The target is Protein C10 from Anaeramoeba flamelloides.

Target sequence: MTQIPELSEEKALEAIKEVIAQFDLTENEEKMKVAKEEAGSDLQKMLQIVMPVAIEIQKPIAKKYGFTEDQLGLTQFTMAIKKWEATNEEIKKYGNQLKAKYMPKMN

Starting binder sequence: SKKEEKLKEELIKLILENLSKEQRKELVKEGKEFFIERGETKYIEVLEKYAESDPKDMSEKERKLAAQAIIFLYYYIPSNSQ

Folding the sequences together gives this model.
């Protein structure tokens, strides 16, 4: 098994900010809204319907930072960023914002 | 497609073999908060086993479920590493 490609702390911060900016684009907000409505609260449907949409949104950013444009590469990309959340409060803050993009809002 | 329906063996191995013992304990804590609310106790059970065992001692089904749980937690639960 190859090791996860690394991102510097600075690059991890920039990458997650770019990812959030992509999710904030109107067309991507709409794609996520439609996917979340279709999946509802079913965890298997969220994995099958919502996750692929989120992956497609992130692919250009992951590629820019040297990760392959597939589920394996996107998972490595996410893990490379998340390792910084334990010691960098700004990265942790943006990580929480990204997770909020996936979750339905509470009524 | 069966190719997309199955979590790739490479992805499962990547996920399970690249988390420290400390990260695995944190995943159990986060998993309990996330999955209990949703009644998904099977994910909690596999995460607890994952934190206490070598992935090689887990069944293929258990490893797949643990990897799925980790994907949910990395994407759907805010990190609370304080």
């Amino acid at each position: 098994m190859t090791q996860i490609p690394e991102l510097s702390e600075e690059k991890a911060l920039e990458a997650i900010k770019e990812v959030i900016a992509q999710f904030d684009l109107t067309e991507n907000e709409e794609k996520m809204k439609v996917a979340k409505e279709e999946a509802g609260s079913d965890l298997q449907k969220m994995l099958q319907i919502v996750m692929p949409v989120a992956i497609e949104i992130q692919k250009p950013i992951a590629k820019k930072y040297g990760f392959t444009e597939d589920q394996l590469g996107l998972t490595q990309f996410t893990m490379a960023i998340k390792k910084w959340e334990a010691t960098n409060e700004e990265i942790k803050k943006y990580g929480n914002q990204l997770k909020a993009k996936y979750m339905p809002k509470m009524n | 497609s069966k190719k997309e329906e199955k979590l790739k063996e490479e992805l499962i191995k990547l996920i399970l073999e690249n988390l420290s013992k400390e990260q695995r304990k944190e995943l159990v804590k986060e998993g309990k908060e996330f999955f209990i609310e949703r009644g998904e106790t099977k994910y909690i059970e596999v995460l607890e086993k994952y934190a206490e065992s070598d992935p090689k001692d887990m069944s293929e089904k258990e490893r797949k479920l643990a990897a799925q749980a980790i994907i949910f937690l990395y994407y759907y639960i805010p990190s609370n590493s304080q």

Every structure and binding outcome here is a computational prediction, not a measurement.

## Variant 1

Problem. Binder Y74 rests against target M79 and K82, and binder Y76 against target M46, M51, Y102 and M103. What do Y74I and Y76F, both in helix 4, do?

Solution. Computed binding goes up, making this the baseline, the design on which further mutations are made. I74 keeps target M79, while F76 keeps the tyrosine's partners and adds target V50 and P104. This methionine-rich surface may prefer side chains without hydroxyls, though neither mutation is tested alone.

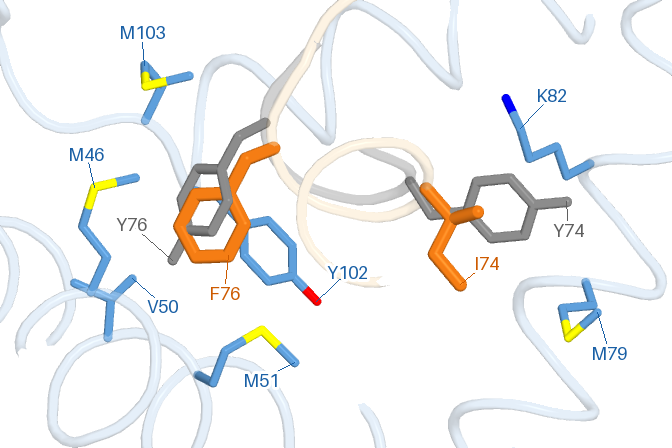
Y76F and Y74I, with old side chains gray and new ones orange, near target M46, M51, M79 and Y102 in blue. These views use one predicted model apiece and draw its polar contacts as dashes; the description keeps to bonds found in a majority of the models.

## Variant 2

Problem. In the binder's loops, L19 contacts target M79, and N80 makes a backbone hydrogen bond to target K92. How do L19Y and N80P fare?

Solution. The variant scores above the baseline and replaces it. Y19 only grazes target M79, and P80 keeps the bond. The contacts do not explain the gain; proline may stiffen the loop.

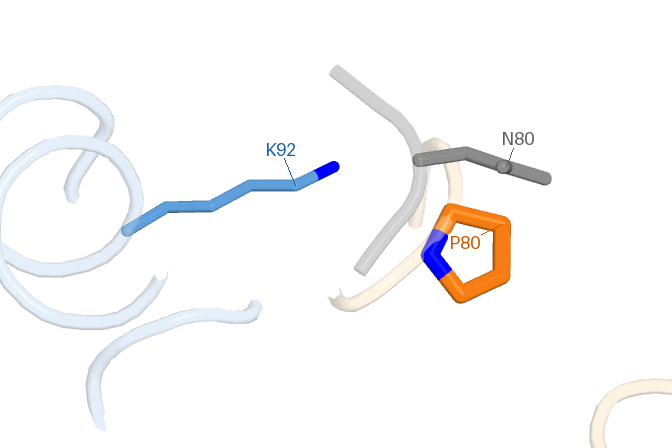
N80P beside target K92.

## Variant 3

Problem. In binder helix 4, Q68 touches target L47, and F72 touches target L43, M46 and L47. Binder Y75 meets target M51, T78 and Y102 and hydrogen-bonds to target T75. What follows from Q68E, F72I and Y75N?

Solution. Predicted affinity decreases, so the baseline stays. E68 has no steady partner, I72 loses target M46, and N75 loses target T78 and the hydrogen bond. Asparagine is probably too short to replace tyrosine here.

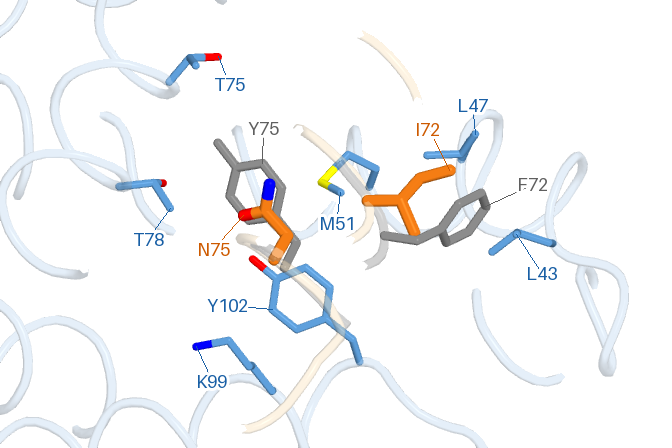
Y75N and F72I near target L43, L47, T75 and T78.

## Variant 4

Problem. Binder L14, in helix 1, contacts target T2, I4, L72, T75, Q76 and M79. Binder Q68 and I71 touch target L47 and M51 respectively, and binder I77 makes a backbone hydrogen bond to target K99. What do L14F, Q68E, I71L and I77A do?

Solution. Predicted affinity increases, and all four are kept. F14 lies against target I4, L72, Q76 and M79, E68 retains target L47, and L71 and A77 make only glancing contacts. Binder Y75 gains a hydrogen bond to the backbone of target L74. That bond or the larger ring at 14 may contribute.

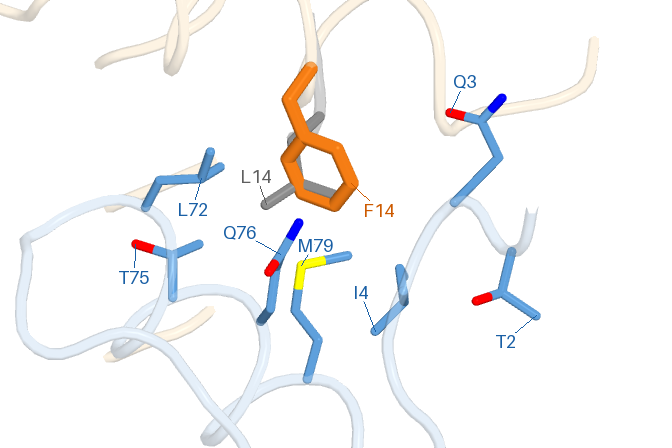
L14F among target I4, L72, Q76 and M79.

## Variant 5

Problem. Binder Y19 grazes target M79, binder Y43 in helix 3 hydrogen-bonds to target Q44, and binder F76 sits among target M46, M51, Y102 and M103. How do Y19E, Y43L and F76M fare?

Solution. Computed binding goes down sharply, and the mutations are dropped. No reliable complex is predicted, so contacts cannot explain why. Flexible methionine may substitute poorly for a rigid ring.

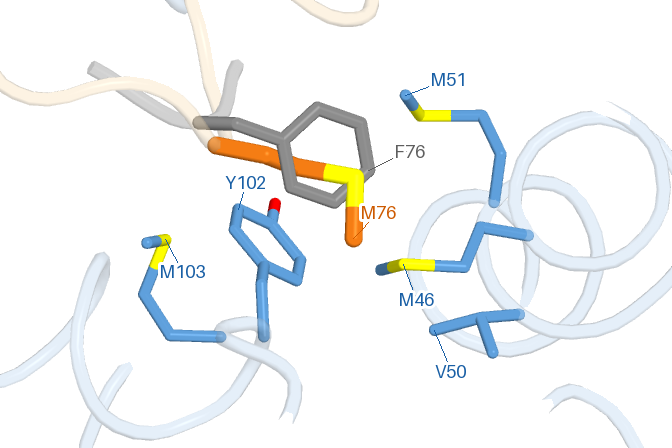
F76M with target M46, M51, Y102 and M103.

## Variant 6

Problem. Binder L7 and E37 lack steady target contacts, binder loop residue E40 touches target L43, and binder F76 occupies the methionine-rich pocket. What happens with L7T, E37Y, E40M and F76R?

Solution. The variant scores far below the baseline and is discarded. The binder again cannot be placed with confidence. Putting charged arginine into a nonpolar pocket is a plausible cause.

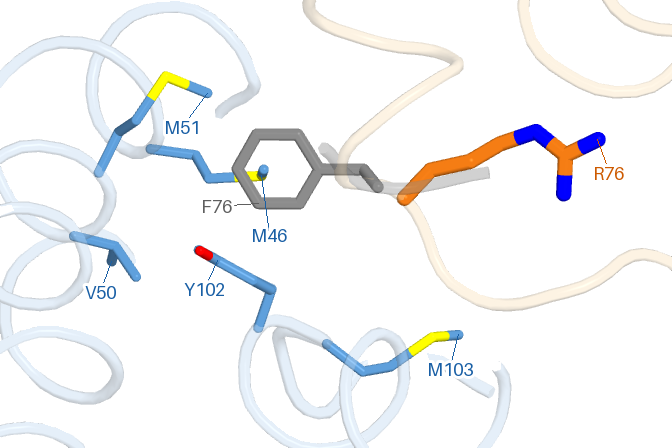
F76R with target M46, M51, Y102 and M103.

## Variant 7

Problem. Binder Y75 contacts target M51, T78 and Y102 and hydrogen-bonds to target L74 and T75. Binder A77 brushes target K82 and K99, and binder P80 has a backbone bond to target K92. What do Y75I, A77D and P80Q do?

Solution. Predicted affinity decreases greatly; the baseline stands. D77 gains a backbone bond to target K99, but Q80 has no steady contact, and I75 keeps only target M51 and Y102. Losing tyrosine's reach and hydroxyl probably matters.

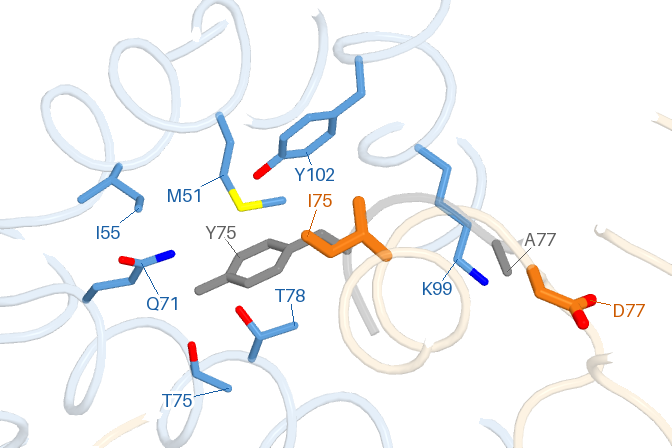
Y75I and A77D near target M51, T75, K99 and Y102.

## Variant 8

Problem. Binder Y75 bonds to target L74 and T75, and binder P80 to target K92. What is the effect of Y75S with P80W?

Solution. Computed binding goes down steeply, and neither is kept. S75 touches only target M51 and Y102, while W80 merely skims target K92. Serine has a hydroxyl, but apparently cannot hold it far enough out to make tyrosine's bonds.

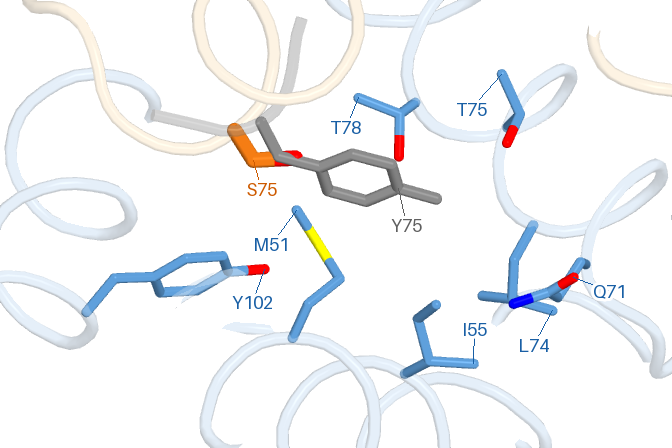
Y75S near target M51, L74, T75 and Y102.

## Variant 9

Problem. Binder E4 has no steady partner, binder E40 touches target L43, and binder I74 rests on target T78 and M79. How do E4R, E40F and I74Y fare?

Solution. They score far below the baseline, which remains. R4 stays uninvolved, F40 keeps target L43, and Y74 trades target T78 for T75. Binder Y75 loses its bonds to the target backbone, and binder Y43 its bond to target Q44. A bulky ring at 74 may disturb the neighboring tyrosine.

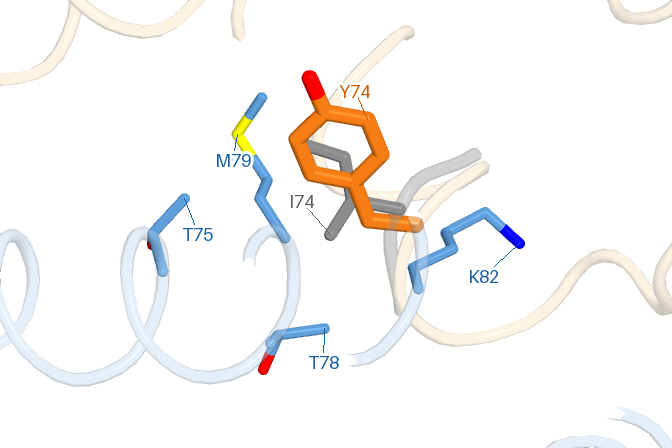
I74Y near target T75, T78, M79 and K82.

## Variant 10

Problem. Binder F14 covers target I4, L72, Q76 and M79, while binder I74 and Y75 both meet target T78. What follows from F14T, I74L and Y75R?

Solution. Predicted affinity decreases sharply, so the variant is dropped. T14 retains only target L72, and binder L74 touches target M79 and K82. R75 hydrogen-bonds to target T78 and the backbone of target L74. These bonds seemingly cannot offset reduced packing and a charge beside target M51.

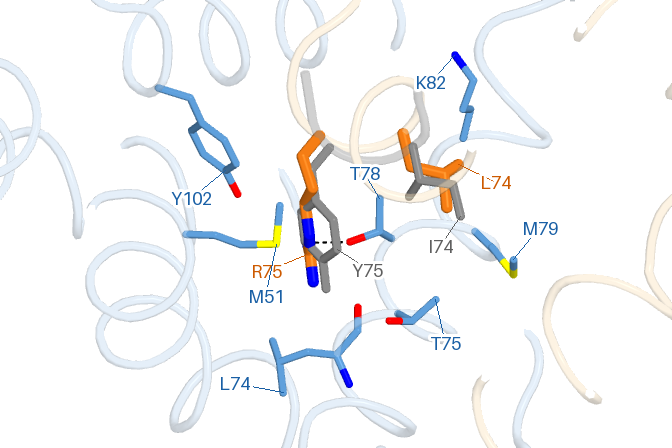
Y75R and I74L near target M51, L74, T78 and M79.

## Variant 11

Problem. Binder Y75 bonds to target L74 and T75, and binder F76 contacts target M46, M51, Y102 and M103. What do Y75N and F76Y do?

Solution. Computed binding goes down a long way, leaving the baseline unchanged. Y76 keeps the pocket contacts and bonds to the backbone of target M46, but N75 loses the old tyrosine's bonds. Burying a hydroxyl at 76 may add to that cost.

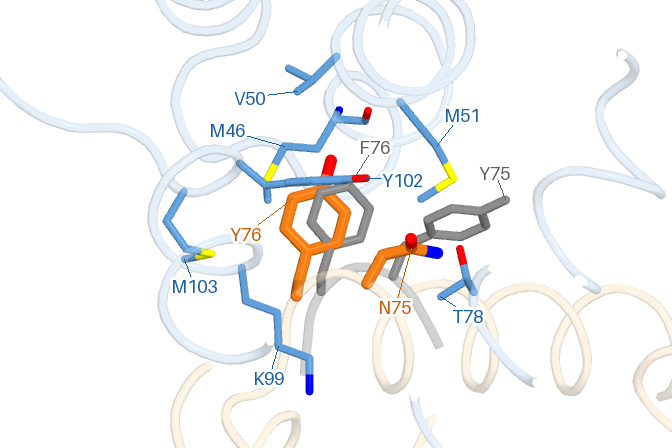
F76Y and Y75N near target M46, M51, T78 and Y102.

## Variant 12

Problem. Binder E37, in helix 2, has no steady contact, whereas binder Y75 engages target M51, L74, T75, T78 and Y102. How do E37K and Y75N fare?

Solution. The pair scores below the baseline and is set aside. K37 also lacks a partner, and N75 keeps only target M51 and Y102. The lost tyrosine is therefore the likelier cause.

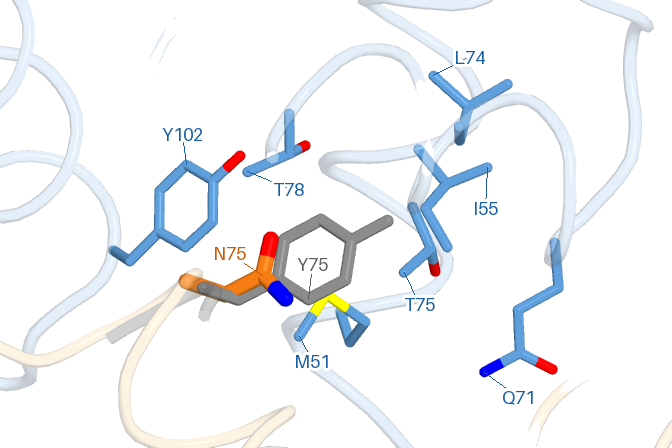
Y75N near target M51, L74, T75, T78 and Y102.

## Variant 13

Problem. Binder F35, in helix 2, leans on target L43, and binder F76 fills the pocket beside target M46. What happens with F35L and F76I?

Solution. Predicted affinity decreases greatly, and both are dropped. L35 scarcely reaches target L43, and binder Y43 loses its bond to target Q44. I76 keeps the same partners, but a branched side chain may fill the space less well than a flat ring.

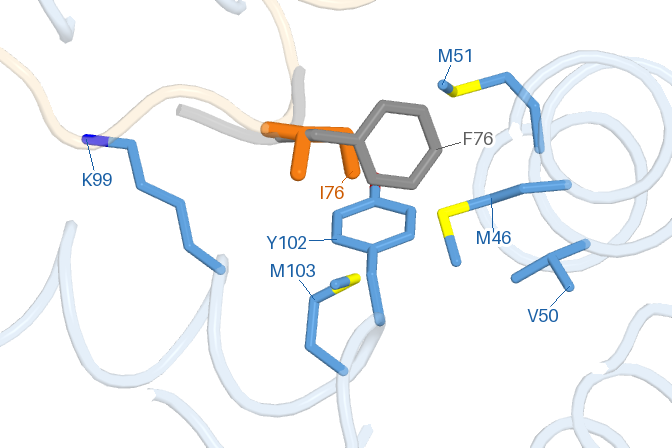
F76I among target M46, M51, Y102 and M103.

## Variant 14

Problem. Binder E4 has no steady contact. Binder N18 grazes target I4 and M79, binder Y19 target M79, and binder F34 target M103. What do E4K, N18L, Y19L and F34Y do?

Solution. Computed binding goes down; the baseline holds. L18 settles against target I4 and M79, K4 and L19 lack steady contacts, and Y34 still grazes target M103. Binder Y43 loses its bond to target Q44. These mixed changes offer no clear explanation.

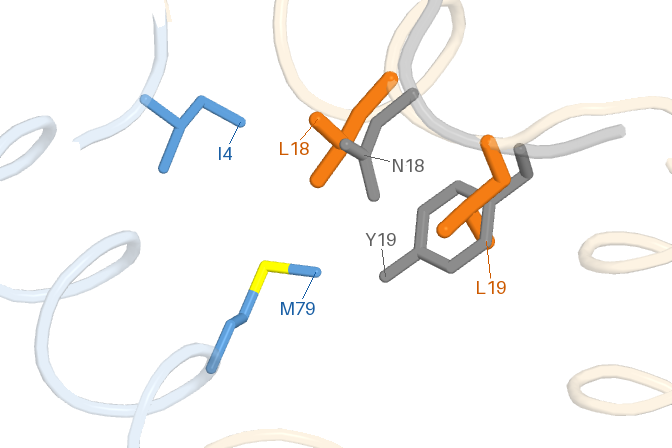
N18L and Y19L beside target I4 and M79.

## Variant 15

Problem. Binder E40 touches target L43, and binder F72 touches target L43 and L47. What is the effect of E40V and F72W?

Solution. The variant scores below the baseline and is not kept. Both positions retain their partners, W72 adds target M46, and binder K42 replaces binder Y43 in bonding to target Q44. Binder F35 loses target L43, suggesting that tryptophan may crowd this cluster.

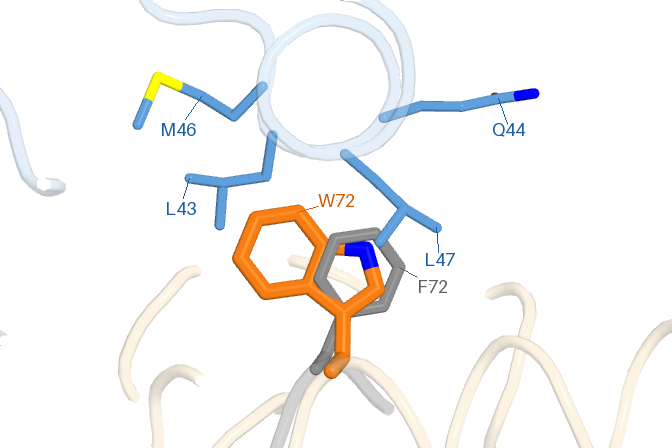
F72W near target L43, Q44, M46 and L47.

## Variant 16

Problem. Binder F76 occupies its pocket, and binder A77 brushes target K82 and K99. Binder loop residue S79 touches target K92 and hydrogen-bonds to target E85, with a backbone bond to target N96. How do F76I, A77D and S79H fare?

Solution. Predicted affinity decreases, so the baseline stays. I76 and D77 keep their predecessors' contacts, with no salt bridge to the nearby lysines. H79 loses both bonds and makes only light contacts. Histidine may be too large here, and the missing ring at 76 may also matter.

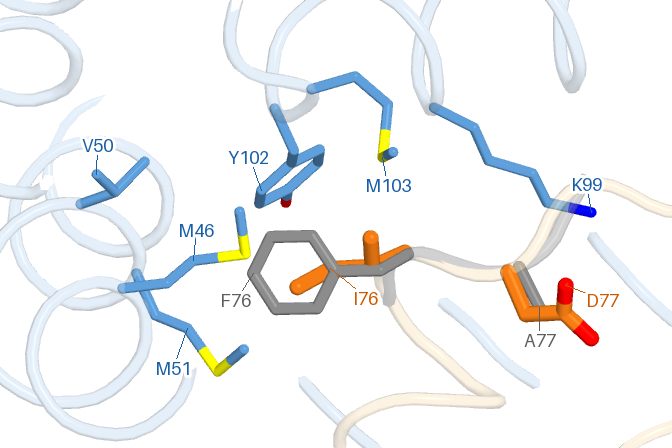
F76I and A77D near target M46, M51, K99 and Y102.

## Variant 17

Problem. Binder E37 lacks a steady partner, binder F72 touches target L43 and L47, and binder S79 engages target E85, K92 and N96. What follows from E37K, F72I and S79A?

Solution. Computed binding goes up, and this becomes the baseline. K37 remains uninvolved, I72 keeps both leucines, and A79 keeps its partners without the hydrogen bond to target E85. Binder F34 gains target L43, perhaps because smaller I72 lets the cluster settle. Binder Y43 loses its bond to target Q44, so both bonds appear dispensable.

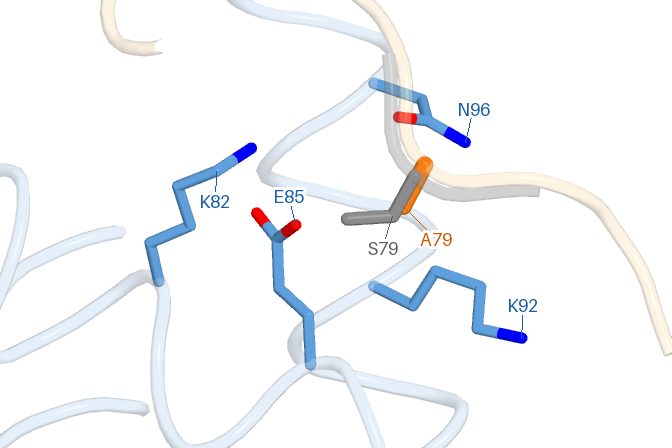
S79A near target K82, E85, K92 and N96.

## Variant 18

Problem. Binder N18 grazes target M79, binder F34 and E40 touch target L43, and binder K42 has no steady contact. What do N18F, F34V, E40Q and K42Y do?

Solution. The variant scores far below the baseline and is discarded. F18 lies against target I4 and M79, and Q40 keeps target L43, but V34 and Y42 have no steady partners. Removing the ring at 34 may cost more than the new packing returns.

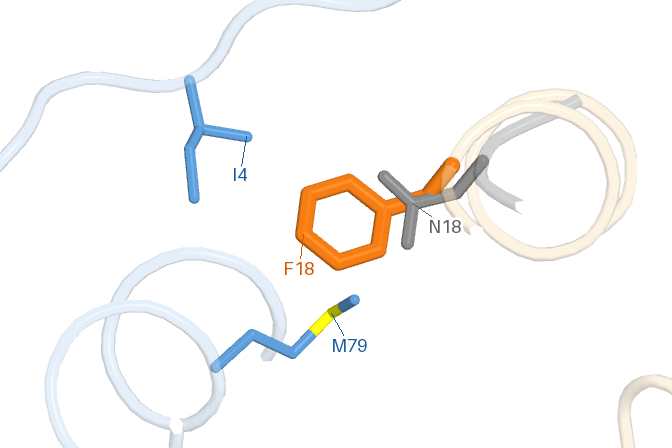
N18F beside target I4 and M79.

## Variant 19

Problem. Binder E10 skims target L72, and binder I74 rests on target T78 and M79. Binder Y75 bonds to target L74 and T75, while binder F76 contacts target M46, L47, Y102 and M103. How do E10I, I74W, Y75K and F76I fare?

Solution. Predicted affinity decreases steeply, and the baseline stands. No dependable pose emerges from which to read contacts. Added bulk, a new charge and a lost ring at adjacent positions probably disrupt the center of the interface.

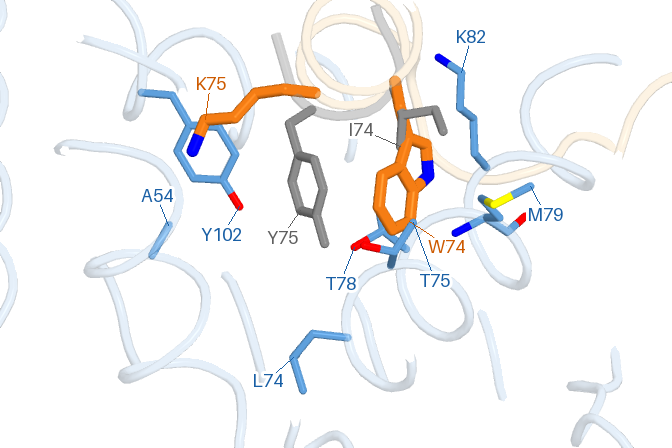
Y75K and I74W, laid onto the earlier design's pose, near target L74, T75, T78, M79 and Y102.

## What the target wants

The best design is variant 17, which also carries the mutations of variants 1, 2 and 4. It scores far above the start, and its interface is predicted with confidence.

Final binder sequence: SKKEEKLKEELIKFILENYSKEQRKELVKEGKEFFIKRGETKYIEVLEKYAESDPKDMSEKERKLAAEAILILIYFAPAPSQ

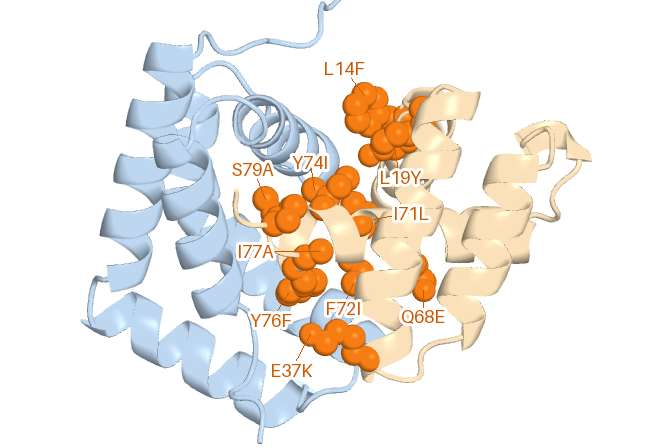
The whole final complex, with the target pale blue, the binder pale orange and side chains that differ from the start as orange spheres.

The predictions favor a largely hydrophobic interface centered on binder helix 4. Position 75 suits tyrosine, which packs against target M51, I55, T78 and Y102 while hydrogen-bonding to target L74 and T75. Position 76 suits phenylalanine, among target M46, L47, Y102 and M103. Every variant replacing either residue scores below its baseline, although each also carries other mutations. Isoleucine is favored at binder 72 and 74.

Around this center, the predictions favor binder F14 against target I4, L72, Q76 and M79, and binder F34 and F35 around target L43. In the binder's tail, a small residue at 79 and proline at 80 preserve backbone bonds to target N96 and K92. The predictions argue against short or charged side chains at binder 75 and 76, large rings at 74 and 79, tryptophan at 72, and shrinking the aromatic residues at 14, 34 and 35.